Designing an antibody Fv against an archaeal pyruvate:ferredoxin oxidoreductase core domain-containing protein

The target, from a Thermoprotei archaeon: MVMLTWGSVKGPALEALRILRDEGITIGLVHVMWLSPFPANILRDILRGKRIILLENNKTGLFNSLLREHLFIDAHYKILKYDGRPFYPEEIVEEVKKVV

The starting heavy and light chains, each numbered sequentially: VH: EVQLVESGGGLVQPGGSLRLSCAASGFTVSDYLMVWVRQAPGKGLEWVAFIKILGGSIYYADTMKGRFTISRDNSKNTLYLQMNSLRAEDTAVYYCTREPSLGDPEGVWGQGTLVTVSS VL: DIQMTQSPSSLSASVGDRVTITCSASSSVYNVYWYQQKPGKSPKPWIYRTSNLESGVPSRFSGSGSGTDFTLTISSLQPEDFATYYCQHKSSTSFTFGQGTKVEIK

A model of the two together, with the target as the first chain:
């Protein structure tokens, strides 16, 4: 299982994964440095056979749309922040705990 | 429009079995963390079991000791609690709940169904 | 598992009083959740993630705390606030409630 991130959510995501690891939950992080050109071949290989928790700080789900367009996949769970505010690590931890 | 309706409670003898149902409307059960919570008459709240979203991982309170089984039927949009080897201390109102999420911040509780275990 | 202990178990207070309910965890937790329950009714979510009021909860309610010690405070008790209040800890494996605090009219 991996958490998939891009942009500014890397910092909060890393802290959330540290907190989760301290509680016995281990999730890998896949952080994408750029979306254009979309790194389809690399992501296809990295994501193969994995459950995906997408963490994205916009209400439109841009990254998930690019996954659909280029890889023909959806994230298995999406943590979206609709108000445009930064994620706090505790919010990410709480959402992941409901899923895994 | 979101509702949870528990049913299947009633009077049962010690050692008996009962299956509770929680019919959900206005949302899809498998998209949320779902919980059974109980409350003995005049007592506090006690969590019983919950089922997670991905993979359907299931957890029980220690006091249930393998006597209870939570499950869901996605085709009927219904959560279940199978209760076996019932004891007098299992007498309670049983609530079904939908946990809030970042996208749906409201926690939802049903009205509850009463289970009475008496000889 | 983490145990949640509420204090007091019950209290009597008058309209207009400041009321404080405590919730203590057996080991450090990140957040607690509060519920209000009136007799014969299902519990209502009241405060989430320690200090955030649920929709429709009056601003006279507040939550605070960290580590092992958390509080729910009513700044000026109103007639509709007489209820039982429960705190809760949520973990990846358990959803433990405190035993409740009954707030009664004096």

All structures and binding effects here are computed predictions, not measurements.

The starting Fv is the first working design. Heavy K52 hydrogen-bonds to the backbone of target K97 and V100, and light N31 to target E90. Does the binder bind better with heavy K52->V + light N31->R?

Prediction: No, far worse. The mutant cannot be placed reliably on the target. Valine's inability to make lysine's hydrogen bonds may contribute, but either change could be responsible.

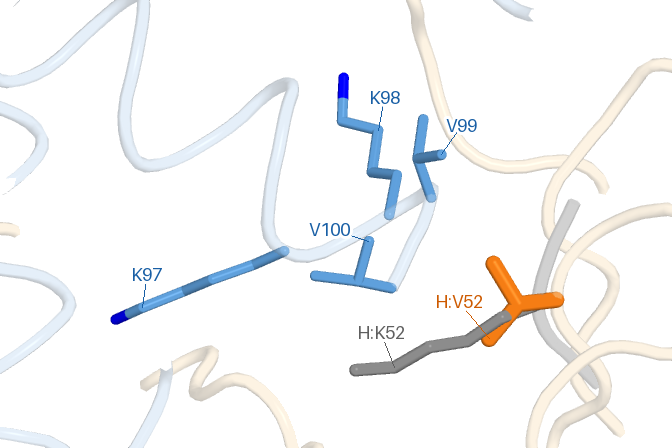
Heavy K52->V overlaid on the earlier pose near target K97, K98, V99 and V100, with the old side chain gray, the new orange and the target blue. Each close-up shows one of several predicted models, with close polar atoms joined by dashes; the description keeps to bonds found in a majority of the models.

The backbone of heavy P100 hydrogen-bonds to target K98. How would heavy P100->D change engagement?

Prediction: It weakens engagement greatly, leaving the binding position uncertain. Although aspartate could attract a lysine, proline's rigidity probably matters more, holding the loop in shape for that bond.

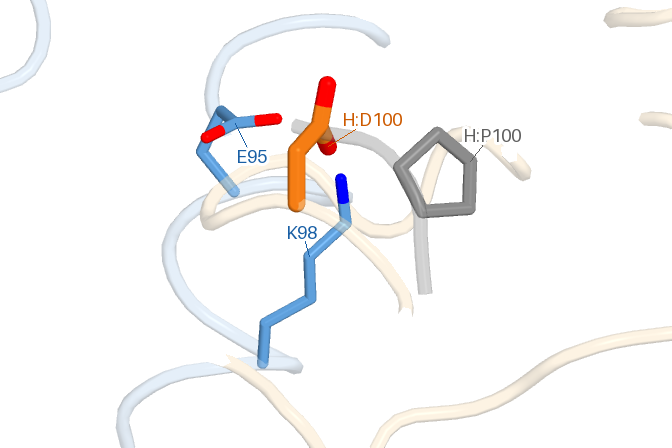
Heavy P100->D overlaid on the earlier pose near target E95 and K98.

Heavy L33 rests against target K98, and light S92 against target K97. Is the heavy L33->Y + light S92->N mutant a weaker or stronger partner?

Prediction: Much weaker, it appears, with no dependable bound structure. Both replacements are larger, and either might crowd its lysine.

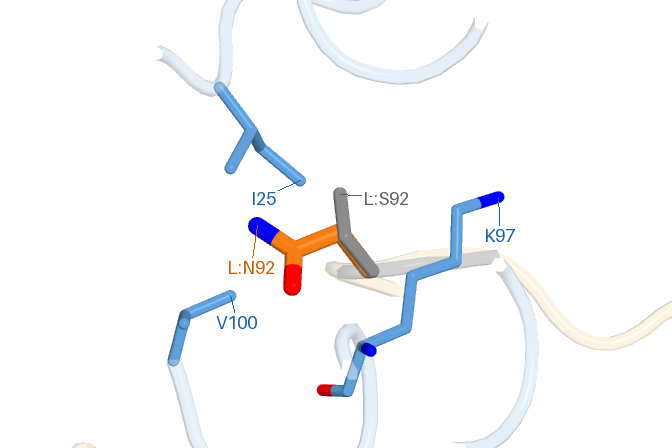
Light S92->N near target I25, K97 and V100.

Light K90 has no steady contact, and light S91 only grazes target K97. Does light K90->Y + light S91->R improve binding?

Prediction: Yes, and this becomes the working design. Light Y90 lies against target K97 and K98 and hydrogen-bonds to the K97 backbone. Light R91 finds no steady partner, and light R49 loses its salt bridge to target E94. A ring plausibly suits these lysines better than another positive charge, though this mutant cannot separate the two changes.

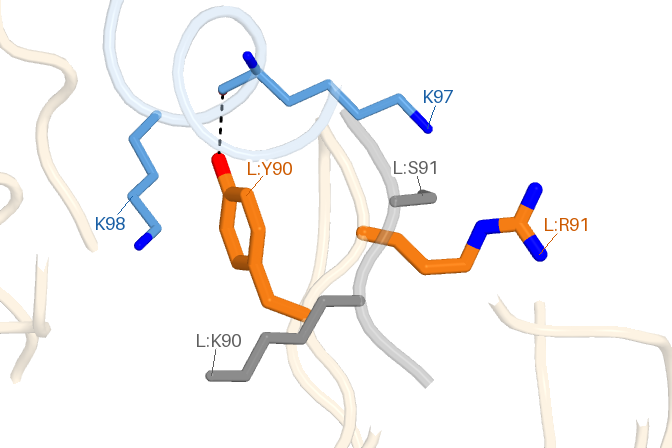
Light K90->Y + light S91->R near target K97 and K98.

Heavy E99 makes no lasting contact with the target. What would heavy E99->Y do to engagement?

Prediction: It strengthens engagement and joins the working design. The tyrosine settles against target K98, probably giving the lysine's long hydrocarbon stem a broad surface to lie on. Nearby, light Y30 gains contact with target E94, while light Y33 loses its hydrogen bond to that residue.

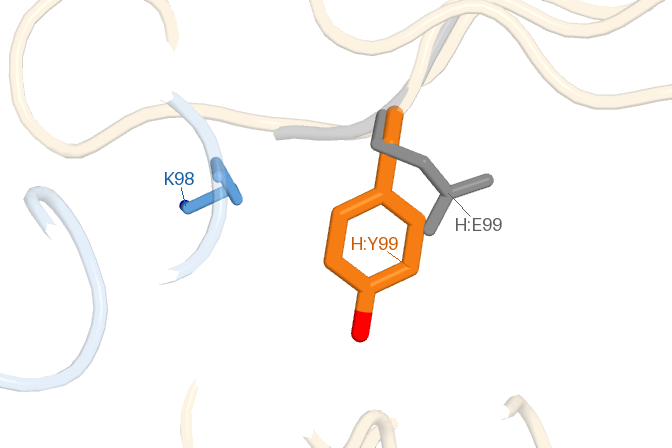
Heavy E99->Y beside target K98.

Heavy Y99 and light Y90 now both touch target K98, with light Y90 also bonded to the target K97 backbone. Is heavy Y99->R + light Y90->F a weaker or stronger partner?

Prediction: Far weaker, it appears. Heavy R99 hardly reaches target K98 and may be repelled by it. Light F90 still touches both lysines but lacks the hydroxyl for the hydrogen bond. Either loss could account for the drop.

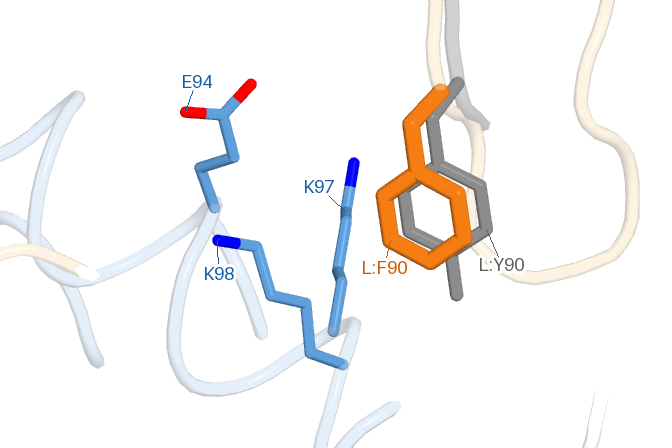
Light Y90->F near target E94, K97 and K98.

Light Y30 covers E90, V93 and E94 on a target helix. Does the binder bind better with light Y30->D?

Prediction: No, worse. The aspartate gives up those contacts and puts a negative charge near target E94, which also loses a hydrogen bond from light N31 while regaining one from light Y33. Repulsion and lost packing are the likely costs.

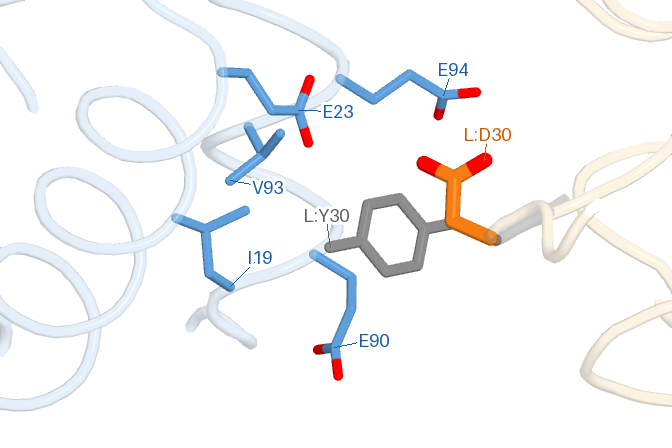
Light Y30->D near target I19, E23, E90, V93 and E94.

Light R49 forms a salt bridge with target E91. How would light R49->E alter engagement?

Prediction: It weakens engagement. The new glutamate sits close to target E91, presumably turning attraction into repulsion on this acidic stretch of helix.

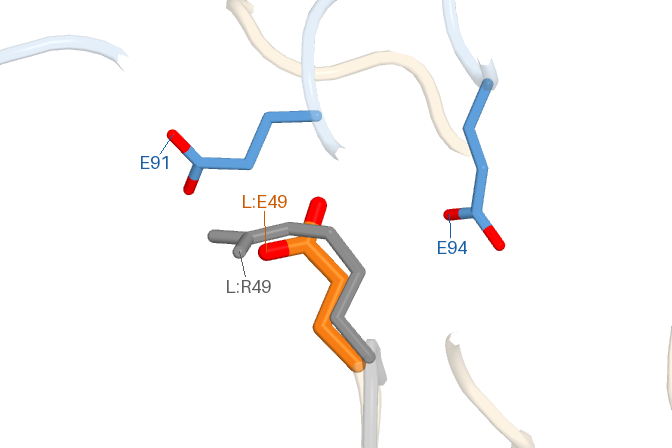
Light R49->E near target E91 and E94.

Heavy L33 still leans on target K98. Is the heavy L33->V mutant a weaker or stronger partner?

Prediction: Much weaker, it appears, and its placement is unreliable. Valine is hydrophobic too, but shorter and branched nearer the backbone. With the earlier tyrosine mutant, this suggests that leucine's particular shape matters.

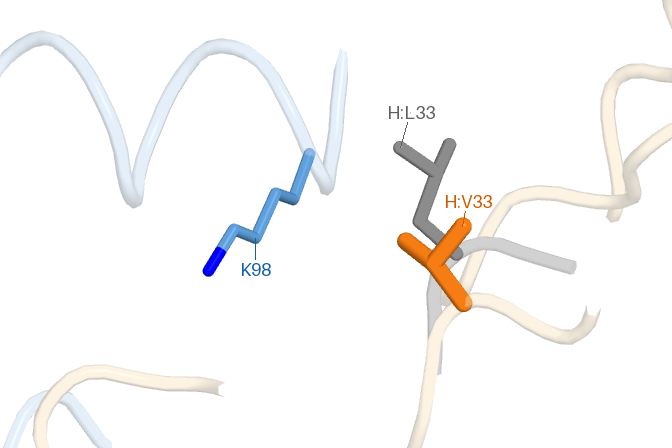
Heavy L33->V beside target K98.

Heavy L54 touches target H76, Y77 and V99, with a backbone-to-backbone hydrogen bond to V99. Heavy L102 touches target F87, E91 and E95, and its backbone bonds to E95. Is binding better with heavy L54->V + heavy L102->M?

Prediction: No, far worse. No trustworthy complex emerges. Both changes preserve hydrophobic character, so at least one site seems to need a specific shape as well.

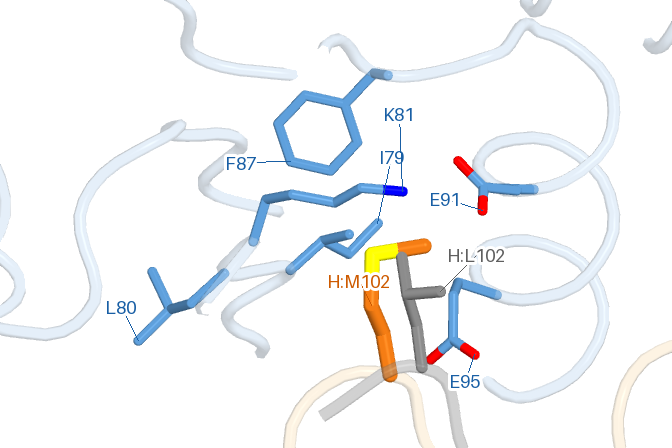
Heavy L102->M near target I79, L80, K81, F87, E91 and E95.

With heavy L102 against target F87, E91 and E95, and light Y90 against target K97 and K98, how would heavy L102->T + light Y90->W change engagement?

Prediction: It weakens engagement. Heavy T102 keeps target F87 and E95 and bonds to the target L80 backbone, but loses E91. Light W90 touches target E94 and both lysines, without tyrosine's bond to K97. Heavy L54 also loses its backbone bond to target V99. The new contacts apparently do not repay the losses, though neither change can be blamed alone.

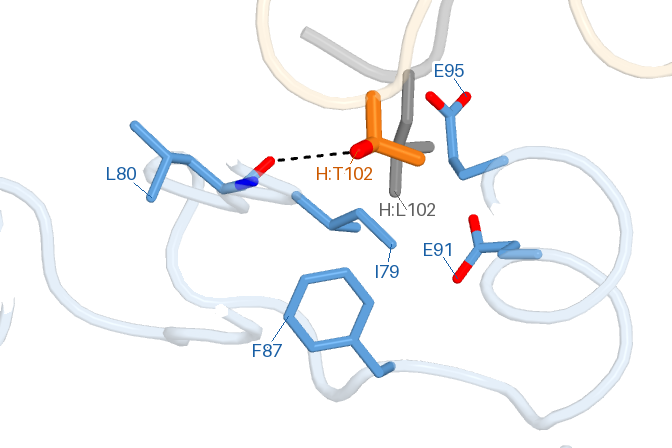
Heavy L102->T near target I79, L80, F87, E91 and E95.

Heavy L102 sits between target F87 and the helix carrying E91 and E95. Does heavy L102->W alone make a weaker or stronger partner?

Prediction: A far weaker one, it appears, with no convincing bound arrangement. The double ring is probably too bulky for the space leucine fills.

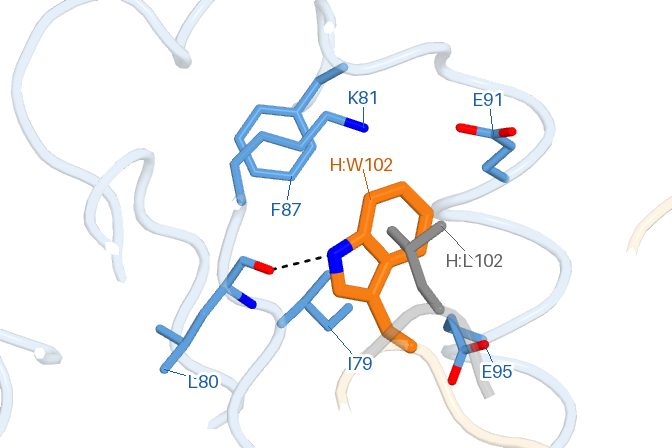
Heavy L102->W near target I79, L80, K81, F87, E91 and E95.

Heavy D31 just brushes target Y77, while heavy K52 bonds to the backbone of target K97 and V100 and lies against K98 and V100. Does heavy D31->E + heavy K52->S improve binding?

Prediction: No, binding is far worse. Heavy E31 remains peripheral. Heavy S52 keeps a bond to target V100, and heavy S57 adds one, but the K97 bond and the lysine's packing disappear. Lost reach at heavy 52 is the likelier cause, although it is not tested alone.

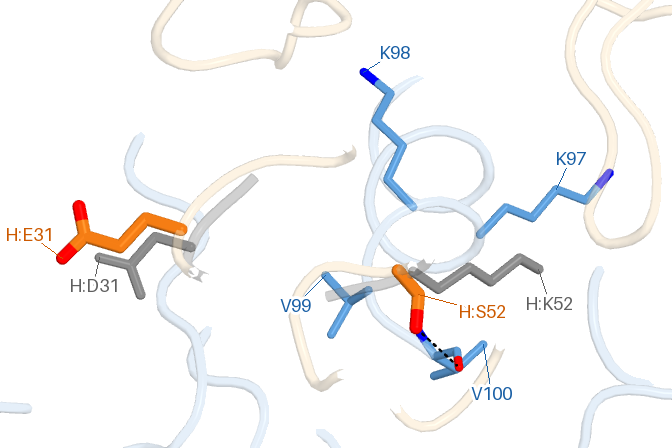
Heavy K52->S + heavy D31->E, with target K97, K98, V99 and V100.

Heavy L54 meets target H76, Y77 and V99, and heavy L102 meets target F87, E91 and E95. How would heavy L54->S + heavy L102->H affect engagement?

Prediction: It weakens engagement sharply, and the binder has no well-defined position. Both replacements are more polar and may sacrifice hydrophobic packing, but their separate effects are unknown.

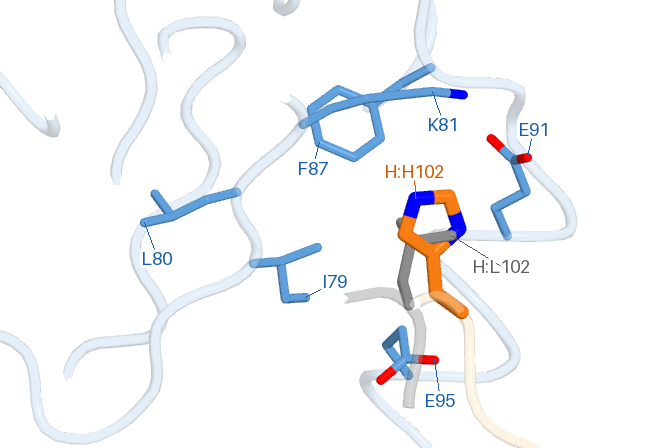
Heavy L102->H near target I79, L80, K81, F87, E91 and E95.

Light R91 has no steady contact with the target. Is the light R91->S mutant, which restores the starting residue, a weaker or stronger partner?

Prediction: Stronger, it appears, and it becomes the working design. Serine makes no steady contact either, so contacts do not explain the gain. The result does suggest that light Y90 supplied the benefit when it arrived together with the arginine.

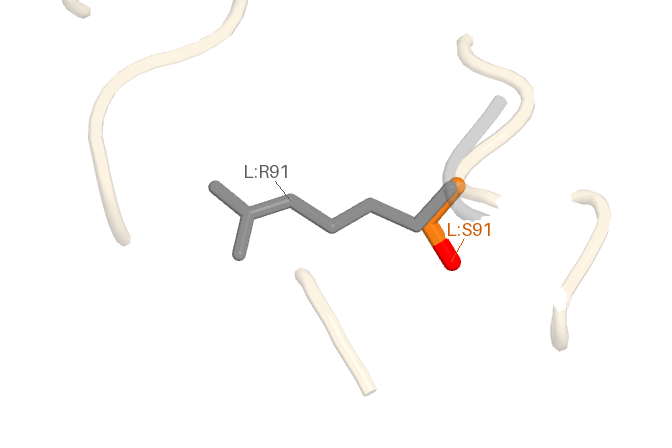
Light R91->S, with no target residue close enough to draw.

The best design overall carries heavy E99->Y + light K90->Y. It has a confidently modelled interface and is predicted to bind far better than the start.

Its sequences: VH: EVQLVESGGGLVQPGGSLRLSCAASGFTVSDYLMVWVRQAPGKGLEWVAFIKILGGSIYYADTMKGRFTISRDNSKNTLYLQMNSLRAEDTAVYYCTRYPSLGDPEGVWGQGTLVTVSS VL: DIQMTQSPSSLSASVGDRVTITCSASSSVYNVYWYQQKPGKSPKPWIYRTSNLESGVPSRFSGSGSGTDFTLTISSLQPEDFATYYCQHYSSTSFTFGQGTKVEIK

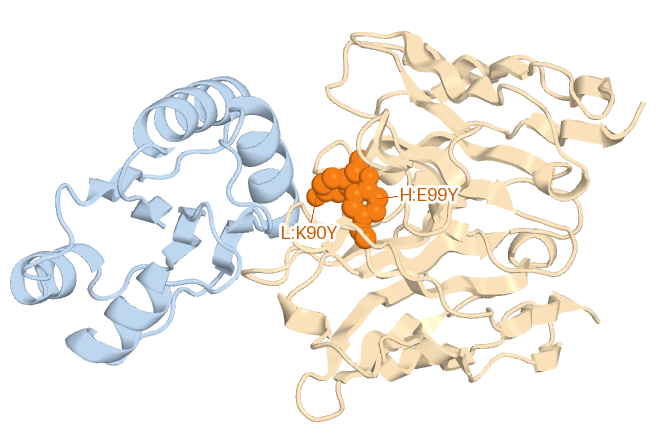
The final complex, with the target pale blue, the binder pale orange and side chains that differ from the start as orange spheres.

The predictions favor a binder that surrounds target K97 and K98 with uncharged surfaces and hydrogen-bonds to the backbone at the target's end. Tyrosines suit heavy 99 and light 90, with leucine at heavy 33 and proline at heavy 100. The long lysine at heavy 52 reaches the backbone of target K97 and V100, while heavy I53 and L54 pair with the backbone of target K98 and V99 and cover Y77. Leucine is the preferred fit at heavy 102, beside target F87. The acidic helix favors an aromatic ring at light 30 and a positive charge at light 49, which bridges to target E94 in the final model. Serine is preferred over arginine at light 91.

The predictions argue against acidic side chains facing target E91 or E94, aspartate in place of heavy P100, a shorter side chain at heavy 33 and a bulky ring at heavy 102. Replacing heavy K52 or L54, or either added tyrosine, also looks unfavorable, though that evidence comes only from paired changes.